The target was the recombination regulator RecX from Betaproteobacteria.

Target sequence: MSALRDKLLNLLARREYSRAELWQRLVRETTGEVEQQQLAALLDDYQARGWLSDRRFAQAWVNSHLRRHGSLRLRQDLAQRGVSREDIAEALAELPDELSRAREVWQRKFGQLPQDQKEYAKQMRFLASRGFAFDIAQQVLKPPRE

Starting minibinder sequence: MSEKEEFEELFDEILLEILQKLNKIKSLKGLSEEERIEAYRFFMEIQEKMEKLLEKARSSEEVPEYLKEELEYFIDQVEDFIERFKRRRR

In silico complex, binder last:
Amino acid sequence: MSALRDKLLNLLARREYSRAELWQRLVRETTGEVEQQQLAALLDDYQARGWLSDRRFAQAWVNSHLRRHGSLRLRQDLAQRGVSREDIAEALAELPDELSRAREVWQRKFGQLPQDQKEYAKQMRFLASRGFAFDIAQQVLKPPRE
Amino acid sequence: MSEKEEFEELFDEILLEILQKLNKIKSLKGLSEEERIEAYRFFMEIQEKMEKLLEKARSSEEVPEYLKEELEYFIDQVEDFIERFKRRRR
């Protein structure tokens, strides 16, 4: 337990984590169900003290990625890390306009509308891979004339 | 044509199919049960195409890792569409 507590403190000293991330990192260092229950209790204690917060983790994640990633990717990343739907929705609620963010990302990468279908597909693929919904990406890009 | 170029062309073709389908769905003022089932089947076929493309790319040394990662991300998005159209409940 003291070794697990020390590792937990070292991780949290470096950045915010979700509870699920800390569980995944630390559970493989436990031996048996009793020690796993002790780890769960330790994480519960840290949450009660405010040293571990999924809400704070989600906000930090969004703040550090909002200029590069769209809402779909931000949502998926947070869900993968075990953040609740409520905490995700709260973290995303204060995001600037999605279309404006997509245009900024597009401007930095391309800056010129596609001139043929091949370029259109390429630019669409990039925006979608950054987590912008297809309809947002379509508003940023206009299909080229044939 | 290189394996990278072939991968990119197939990927782009699949993306254009998705975009065309989404445009048709958006132009409808609601989906009938038949249209919902058709959309579900369409995205199931798209997923199969994408998974086959990814499998082929993983056996290739010429397809860069970032392209495989982009395709994996799209497969996740297609899974969301499949779930959306699998059942329409509220």

All structures were computed, so every effect on binding is a prediction rather than a measurement.

## Mutant 1

L16F+D80E was predicted to strengthen binding over the starting design. In binder helix 1, F16 kept the leucine's contacts with target Y120 and A121 and also reached Q117. In helix 3, E80 formed a salt bridge to target R75, whereas the shorter aspartate had no stable partner. Greater reach at either site may have helped, and this mutant became the baseline.

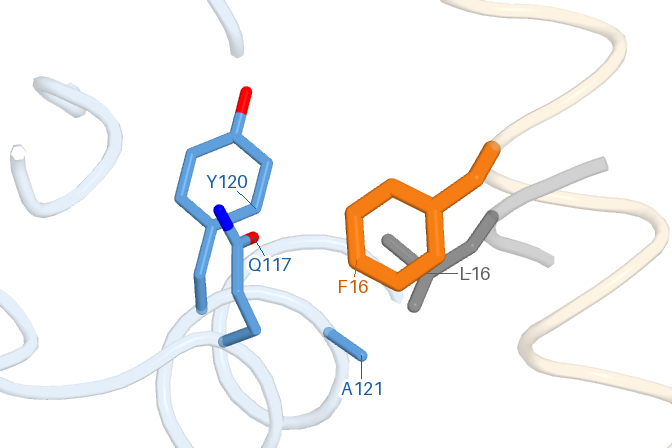
L16F beside target Q117, Y120 and A121, with the old side chain in gray, the new one in orange and target residues in blue. In every panel, a dashed line is a polar contact in that particular model; the text counts only contacts that most of the models share.

## Mutant 2

Computed binding went down sharply with F16Y+L19Q. In the baseline, binder L19 lay against target Y120, M124, F134 and Q138. The mutant could not be placed reliably, leaving its contacts unknown. A polar amide probably suited this largely hydrophobic patch poorly, although the new hydroxyl at position 16 may also have mattered.

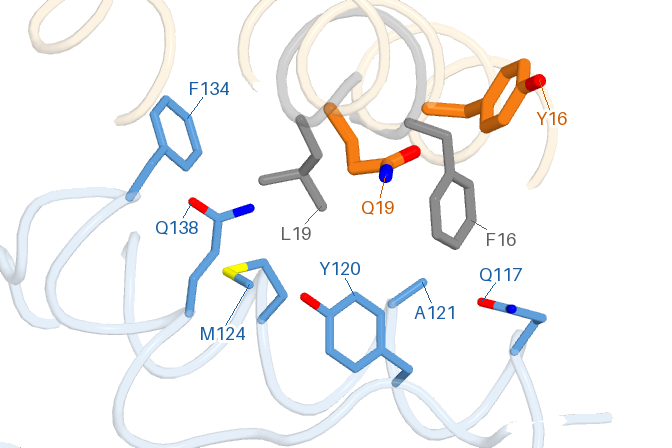
F16Y+L19Q overlaid on the baseline pose, near target Y120, M124, F134 and Q138.

## Mutant 3

E70Q+E80Y left the modelled interaction essentially unchanged and was not adopted. In binder helix 3, Q70 still touched target R125 and S129 but lost the salt bridge to R125, while Y80 gave up the bridge to target R75 and found no lasting contact. Neither charge pair therefore appeared essential.

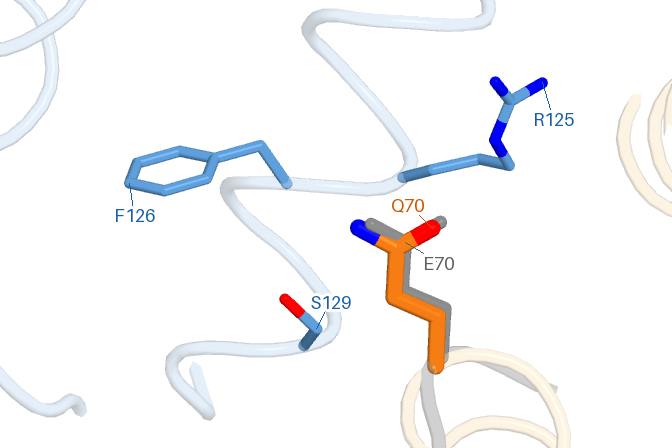
E70Q with target R125, F126 and S129.

## Mutant 4

D12A+Q77A was expected to reduce affinity greatly, and no dependable binding mode emerged. Binder D12, in helix 1, had paired with target R125. Binder Q77, in helix 3, had hydrogen-bonded to the target backbone at A128, F132 and F134. Alanine can supply neither interaction, so either loss could have been responsible.

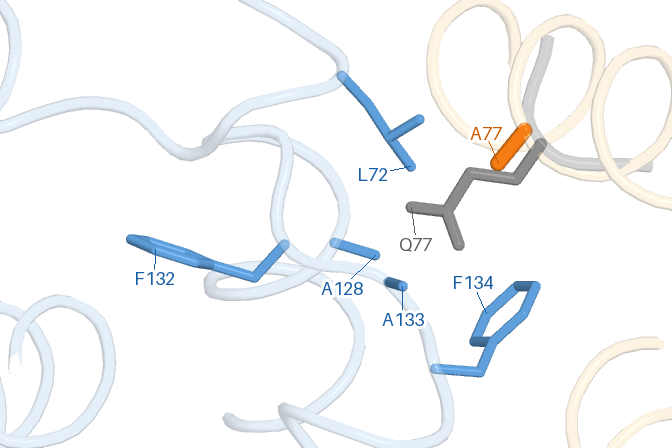
Q77A superimposed on the baseline pose, with target L72, A128, F132 and F134.

## Mutant 5

The modelled interaction also became much weaker with L67G+Q77L, whose position on the target was uncertain. Leucine is similar in size to binder Q77 but cannot reproduce its hydrogen bonds. Binder L67 had only grazed target R125, yet a flexible glycine there may have destabilized helix 3.

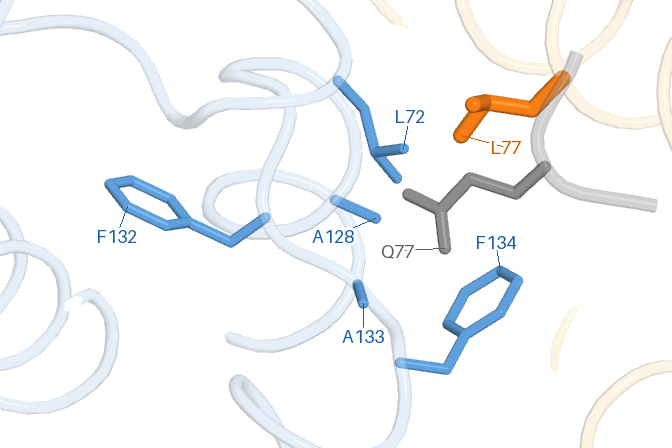
Q77L near target L72, A128, F132 and F134.

## Mutant 6

F11E+E70W was predicted to weaken binding severely and yielded no credible complex. Binder F11, in helix 1, and E70 had both rested against target R125. Since mutant 3 had tolerated a neutral residue at position 70, the bulk of tryptophan or the loss of the F11 ring seemed likelier causes than the missing salt bridge.

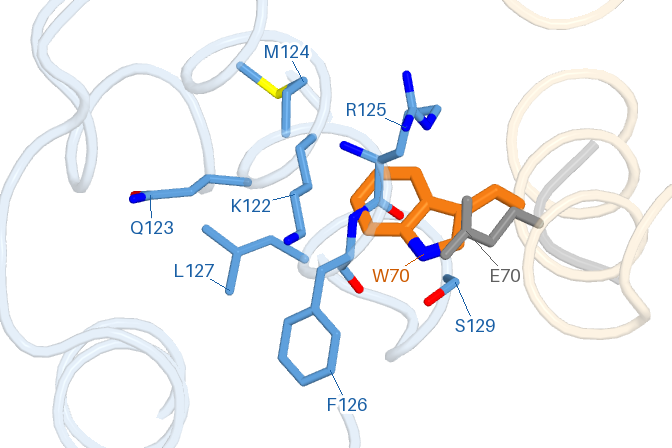
E70W placed on the baseline pose, among target residues including R125, F126 and S129.

## Mutant 7

With E69V+E70L, computed binding fell steeply and the bound arrangement was unresolved. Leucine removed the polar tip that both glutamate and glutamine had presented to target R125 and S129, which may have been costly. Binder E69 had made no persistent target contact, but valine, a poorer helix former, could have disturbed helix 3.

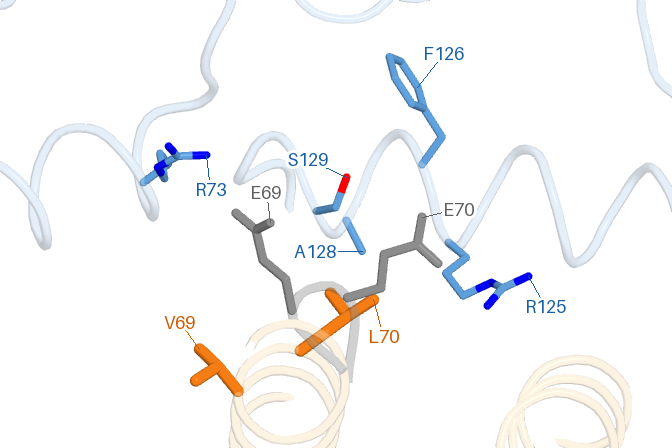
E69V+E70L with target R73, R125 and S129.

## Mutant 8

A large loss of affinity was expected for I18P+F74W, which had no well-defined placement. Binder I18 had touched target F134, and binder F74 had fitted against target R125, A128 and F134. Proline probably disrupted helix 1, and the larger indole on helix 3 may have crowded the interface.

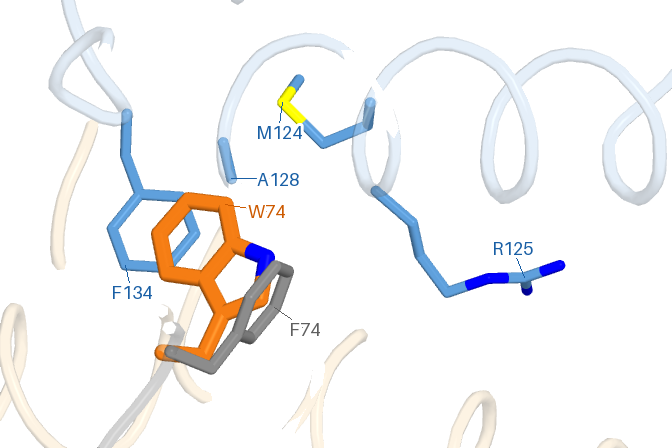
F74W overlaid on the baseline pose, beside target M124, R125, A128 and F134.

## Mutant 9

D12I+Q77W made the modelled interaction far weaker, with no trustworthy structure of the complex. Isoleucine could not maintain the salt bridge from binder position 12 to target R125. Tryptophan may have been too large to approach the target backbone as binder Q77 had. As in mutant 4, the two effects could not be separated.

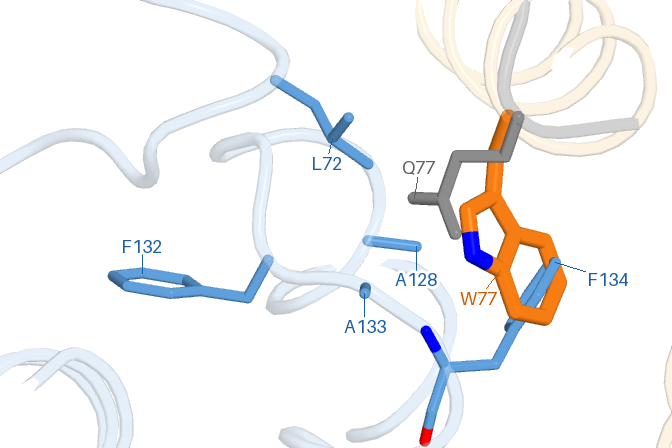
Q77W superimposed on the baseline pose, near target L72, A128, F132 and F134.

## Mutant 10

Computed binding dropped markedly for E8A+Y73F, and its contacts could not be assigned. In helix 3, binder Y73 had touched target R73, Q76 and S129 and hydrogen-bonded to R73, so losing its hydroxyl may have mattered. Binder E8, in helix 1, had only brushed target R125, but its charge might have provided longer-range attraction.

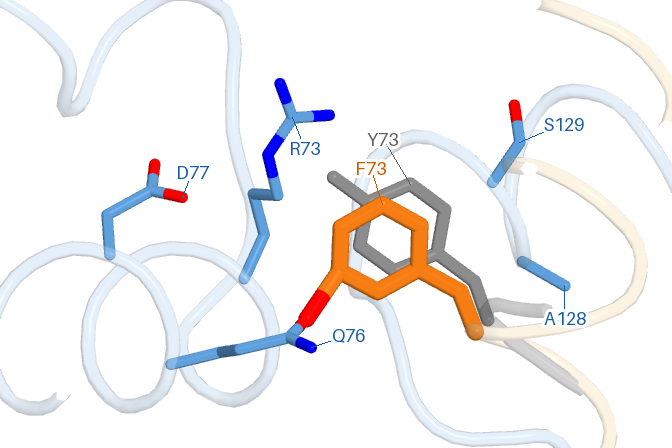
Y73F with target R73, Q76 and S129.

## Mutant 11

L22M+K26L was predicted to weaken binding substantially and gave no reliable bound geometry. In helix 1, binder L22 had contacted target F134, and binder K26 had donated a hydrogen bond to target Q138. Leucine cannot make that bond, and the more flexible methionine may have fitted the aromatic ring less well.

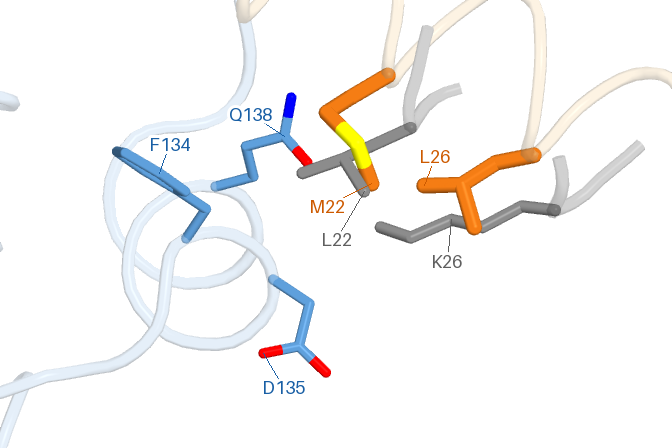
L22M+K26L beside target F134, D135 and Q138.

## Mutant 12

D76L+Q77H was expected to enhance affinity greatly and became the new baseline. In helix 3, binder L76 replaced a hydrogen bond to target Q76 with packing. Binder H77 retained only the backbone hydrogen bond to target A128, but nestled against that residue as well as L72 and F134. Binder E80 also gained contact with target L72. Better packing may have outweighed the lost hydrogen bonds, although neither change was tested alone.

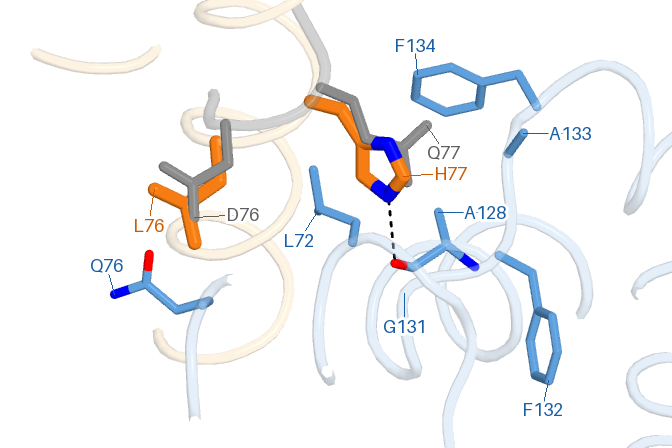
D76L+Q77H with target L72, Q76, A128 and F134.

## Mutant 13

D12Q+F74D sent computed binding far below the new baseline, and no convincing complex was obtained. Glutamine removed the charge with which binder D12 had engaged target R125. Aspartate put a carboxylate where binder F74 had met target R125, A128 and F134, probably sacrificing hydrophobic contact and burying a charge.

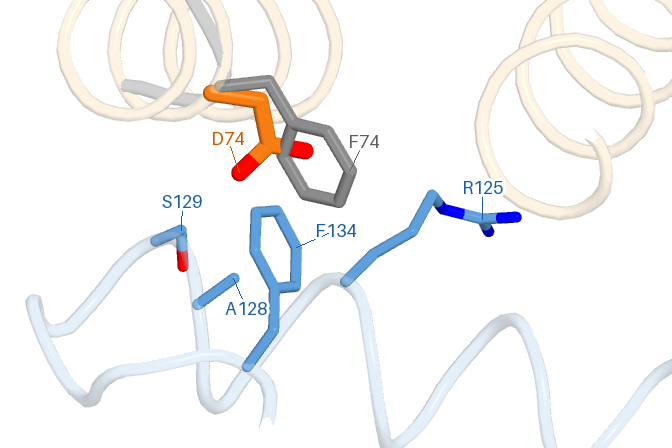
F74D placed on the baseline pose, near target R125, A128, S129 and F134.

## Mutant 14

The modelled interaction grew stronger with L71T+Y73W, and both changes entered the baseline. Binder W73 lacked the tyrosine's hydrogen bond to target R73 but covered target Q76 in addition to R73 and S129. Position 71, also in helix 3, made no consistent target contact before or after. The broader ring was thus the more plausible contributor, although it was not isolated.

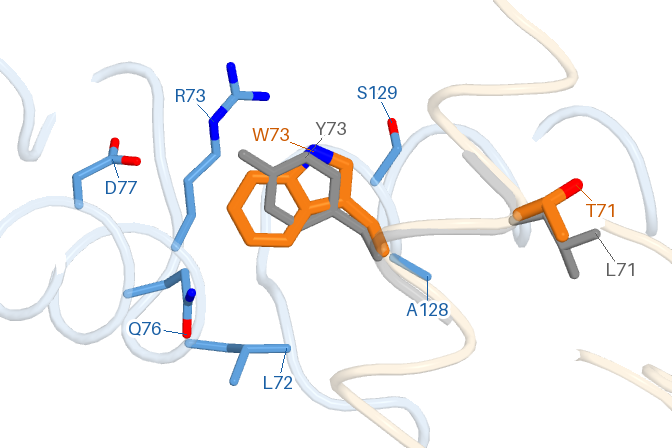
L71T+Y73W with target R73, Q76 and S129.

## Mutant 15

L76N+E80L was predicted to weaken binding. Binder N76 stayed against target Q76 and added a hydrogen bond to it, while binder L80 kept contact with target L72 but lost the salt bridge to R75. That bridge had seemed dispensable in mutant 3, so the return to a polar residue at position 76 may have contributed.

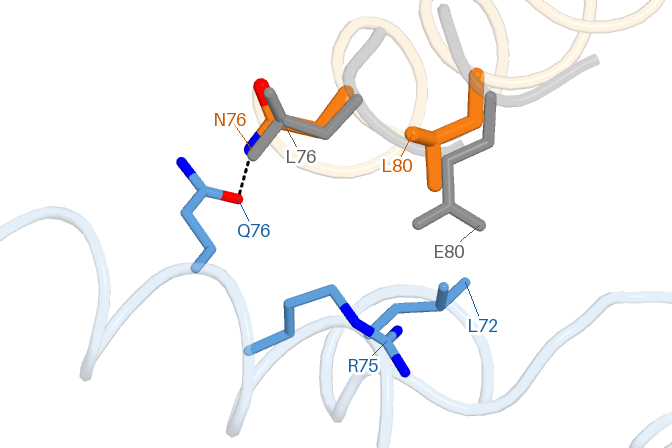
L76N+E80L beside target L72, R75 and Q76.

## Mutant 16

Computed binding went down heavily with H77W+F81M. Binder W77 touched target A133 and F134 but lost the histidine's contacts with L72 and A128, including the backbone hydrogen bond. Further along helix 3, M81 did not preserve the phenylalanine's contact with target F134. Both changes probably worsened the fit around this residue.

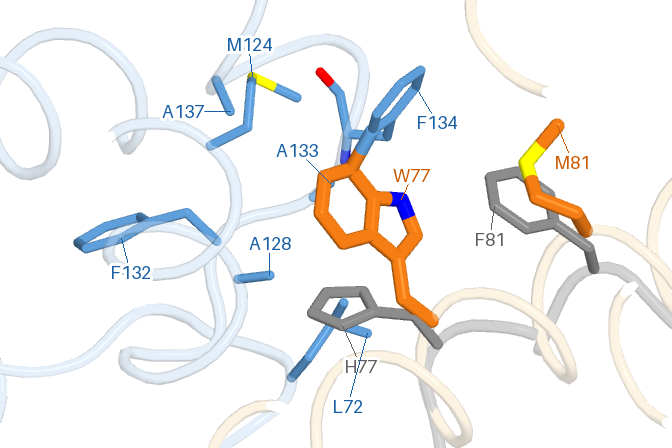
H77W+F81M with target L72, A128, A133 and F134.

## Mutant 17

F16N+W73S was expected to reduce affinity considerably. Binder N16 no longer engaged target Q117, Y120 or A121. Binder S73 remained against target S129 and hydrogen-bonded to its backbone, but fell short of target R73 and Q76. The new bond apparently did not compensate for the lost aromatic surfaces.

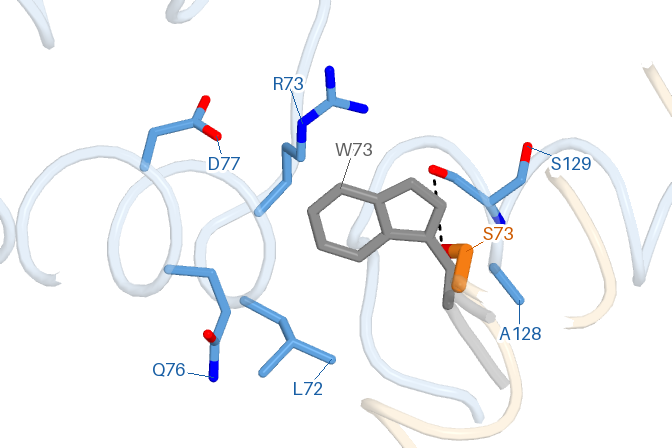
W73S near target R73, Q76 and S129.

## Mutant 18

With F16L+L76G, the modelled interaction became much weaker. Binder L16 only skimmed target Q117, losing Y120 and A121, and binder G76 had no side chain to meet target Q76. Binder E70 also ceased to pack against target R125. Reduced packing, perhaps with a less stable helix 3, offered a likely explanation.

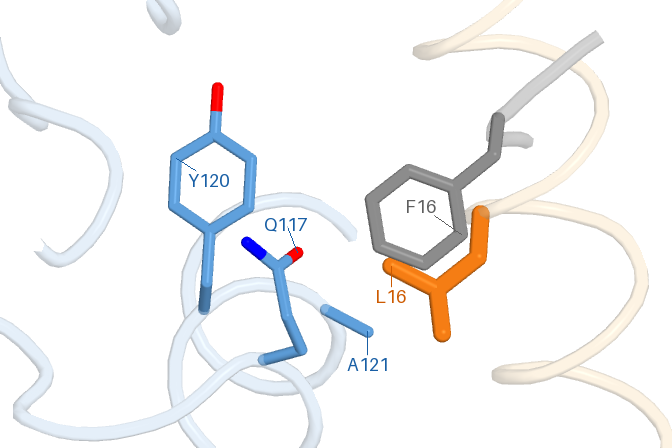
F16L with target Q117, Y120 and A121.

## Final design and target preferences

The best design was mutant 14, carrying L16F+L71T+Y73W+D76L+Q77H+D80E. It was predicted to bind far more strongly than the starting design, with a confidently modelled interface.

Final sequence: MSEKEEFEELFDEILFEILQKLNKIKSLKGLSEEERIEAYRFFMEIQEKMEKLLEKARSSEEVPEYLKEETEWFILHVEEFIERFKRRRR

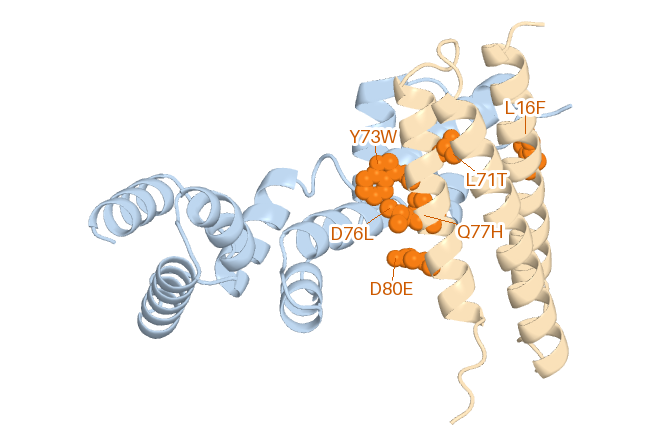
The final complex, with the target in pale blue, the binder in pale orange and side chains that differ from the start as orange spheres.

The predictions favored broad hydrophobic packing from binder helices 1 and 3, although paired changes made each positional preference an inference. Large aromatics suited binder position 16, where phenylalanine met target Q117, Y120 and A121, and position 73, where tryptophan spanned target R73, Q76 and S129. Binder L15 and L19 covered target M124, while binder I18, L22, F74 and F81 surrounded target F134. Leucine was favored at position 76, and position 77 appeared to need a moderately sized hydrogen-bond donor, preferably histidine, for the backbone of target A128.

Around target R125, the favored arrangement combined binder F11 with acidic E8, D12 and E70. Binder E80 paired with target R75, though this bridge and that of E70 appeared dispensable. The predictions argued against mutants that shrank the aromatic residues, made positions 19 or 74 polar, removed the acid at 12, put hydrophobic residues at 70, placed alanine, leucine or tryptophan at 77, or introduced proline or glycine into the binding helices.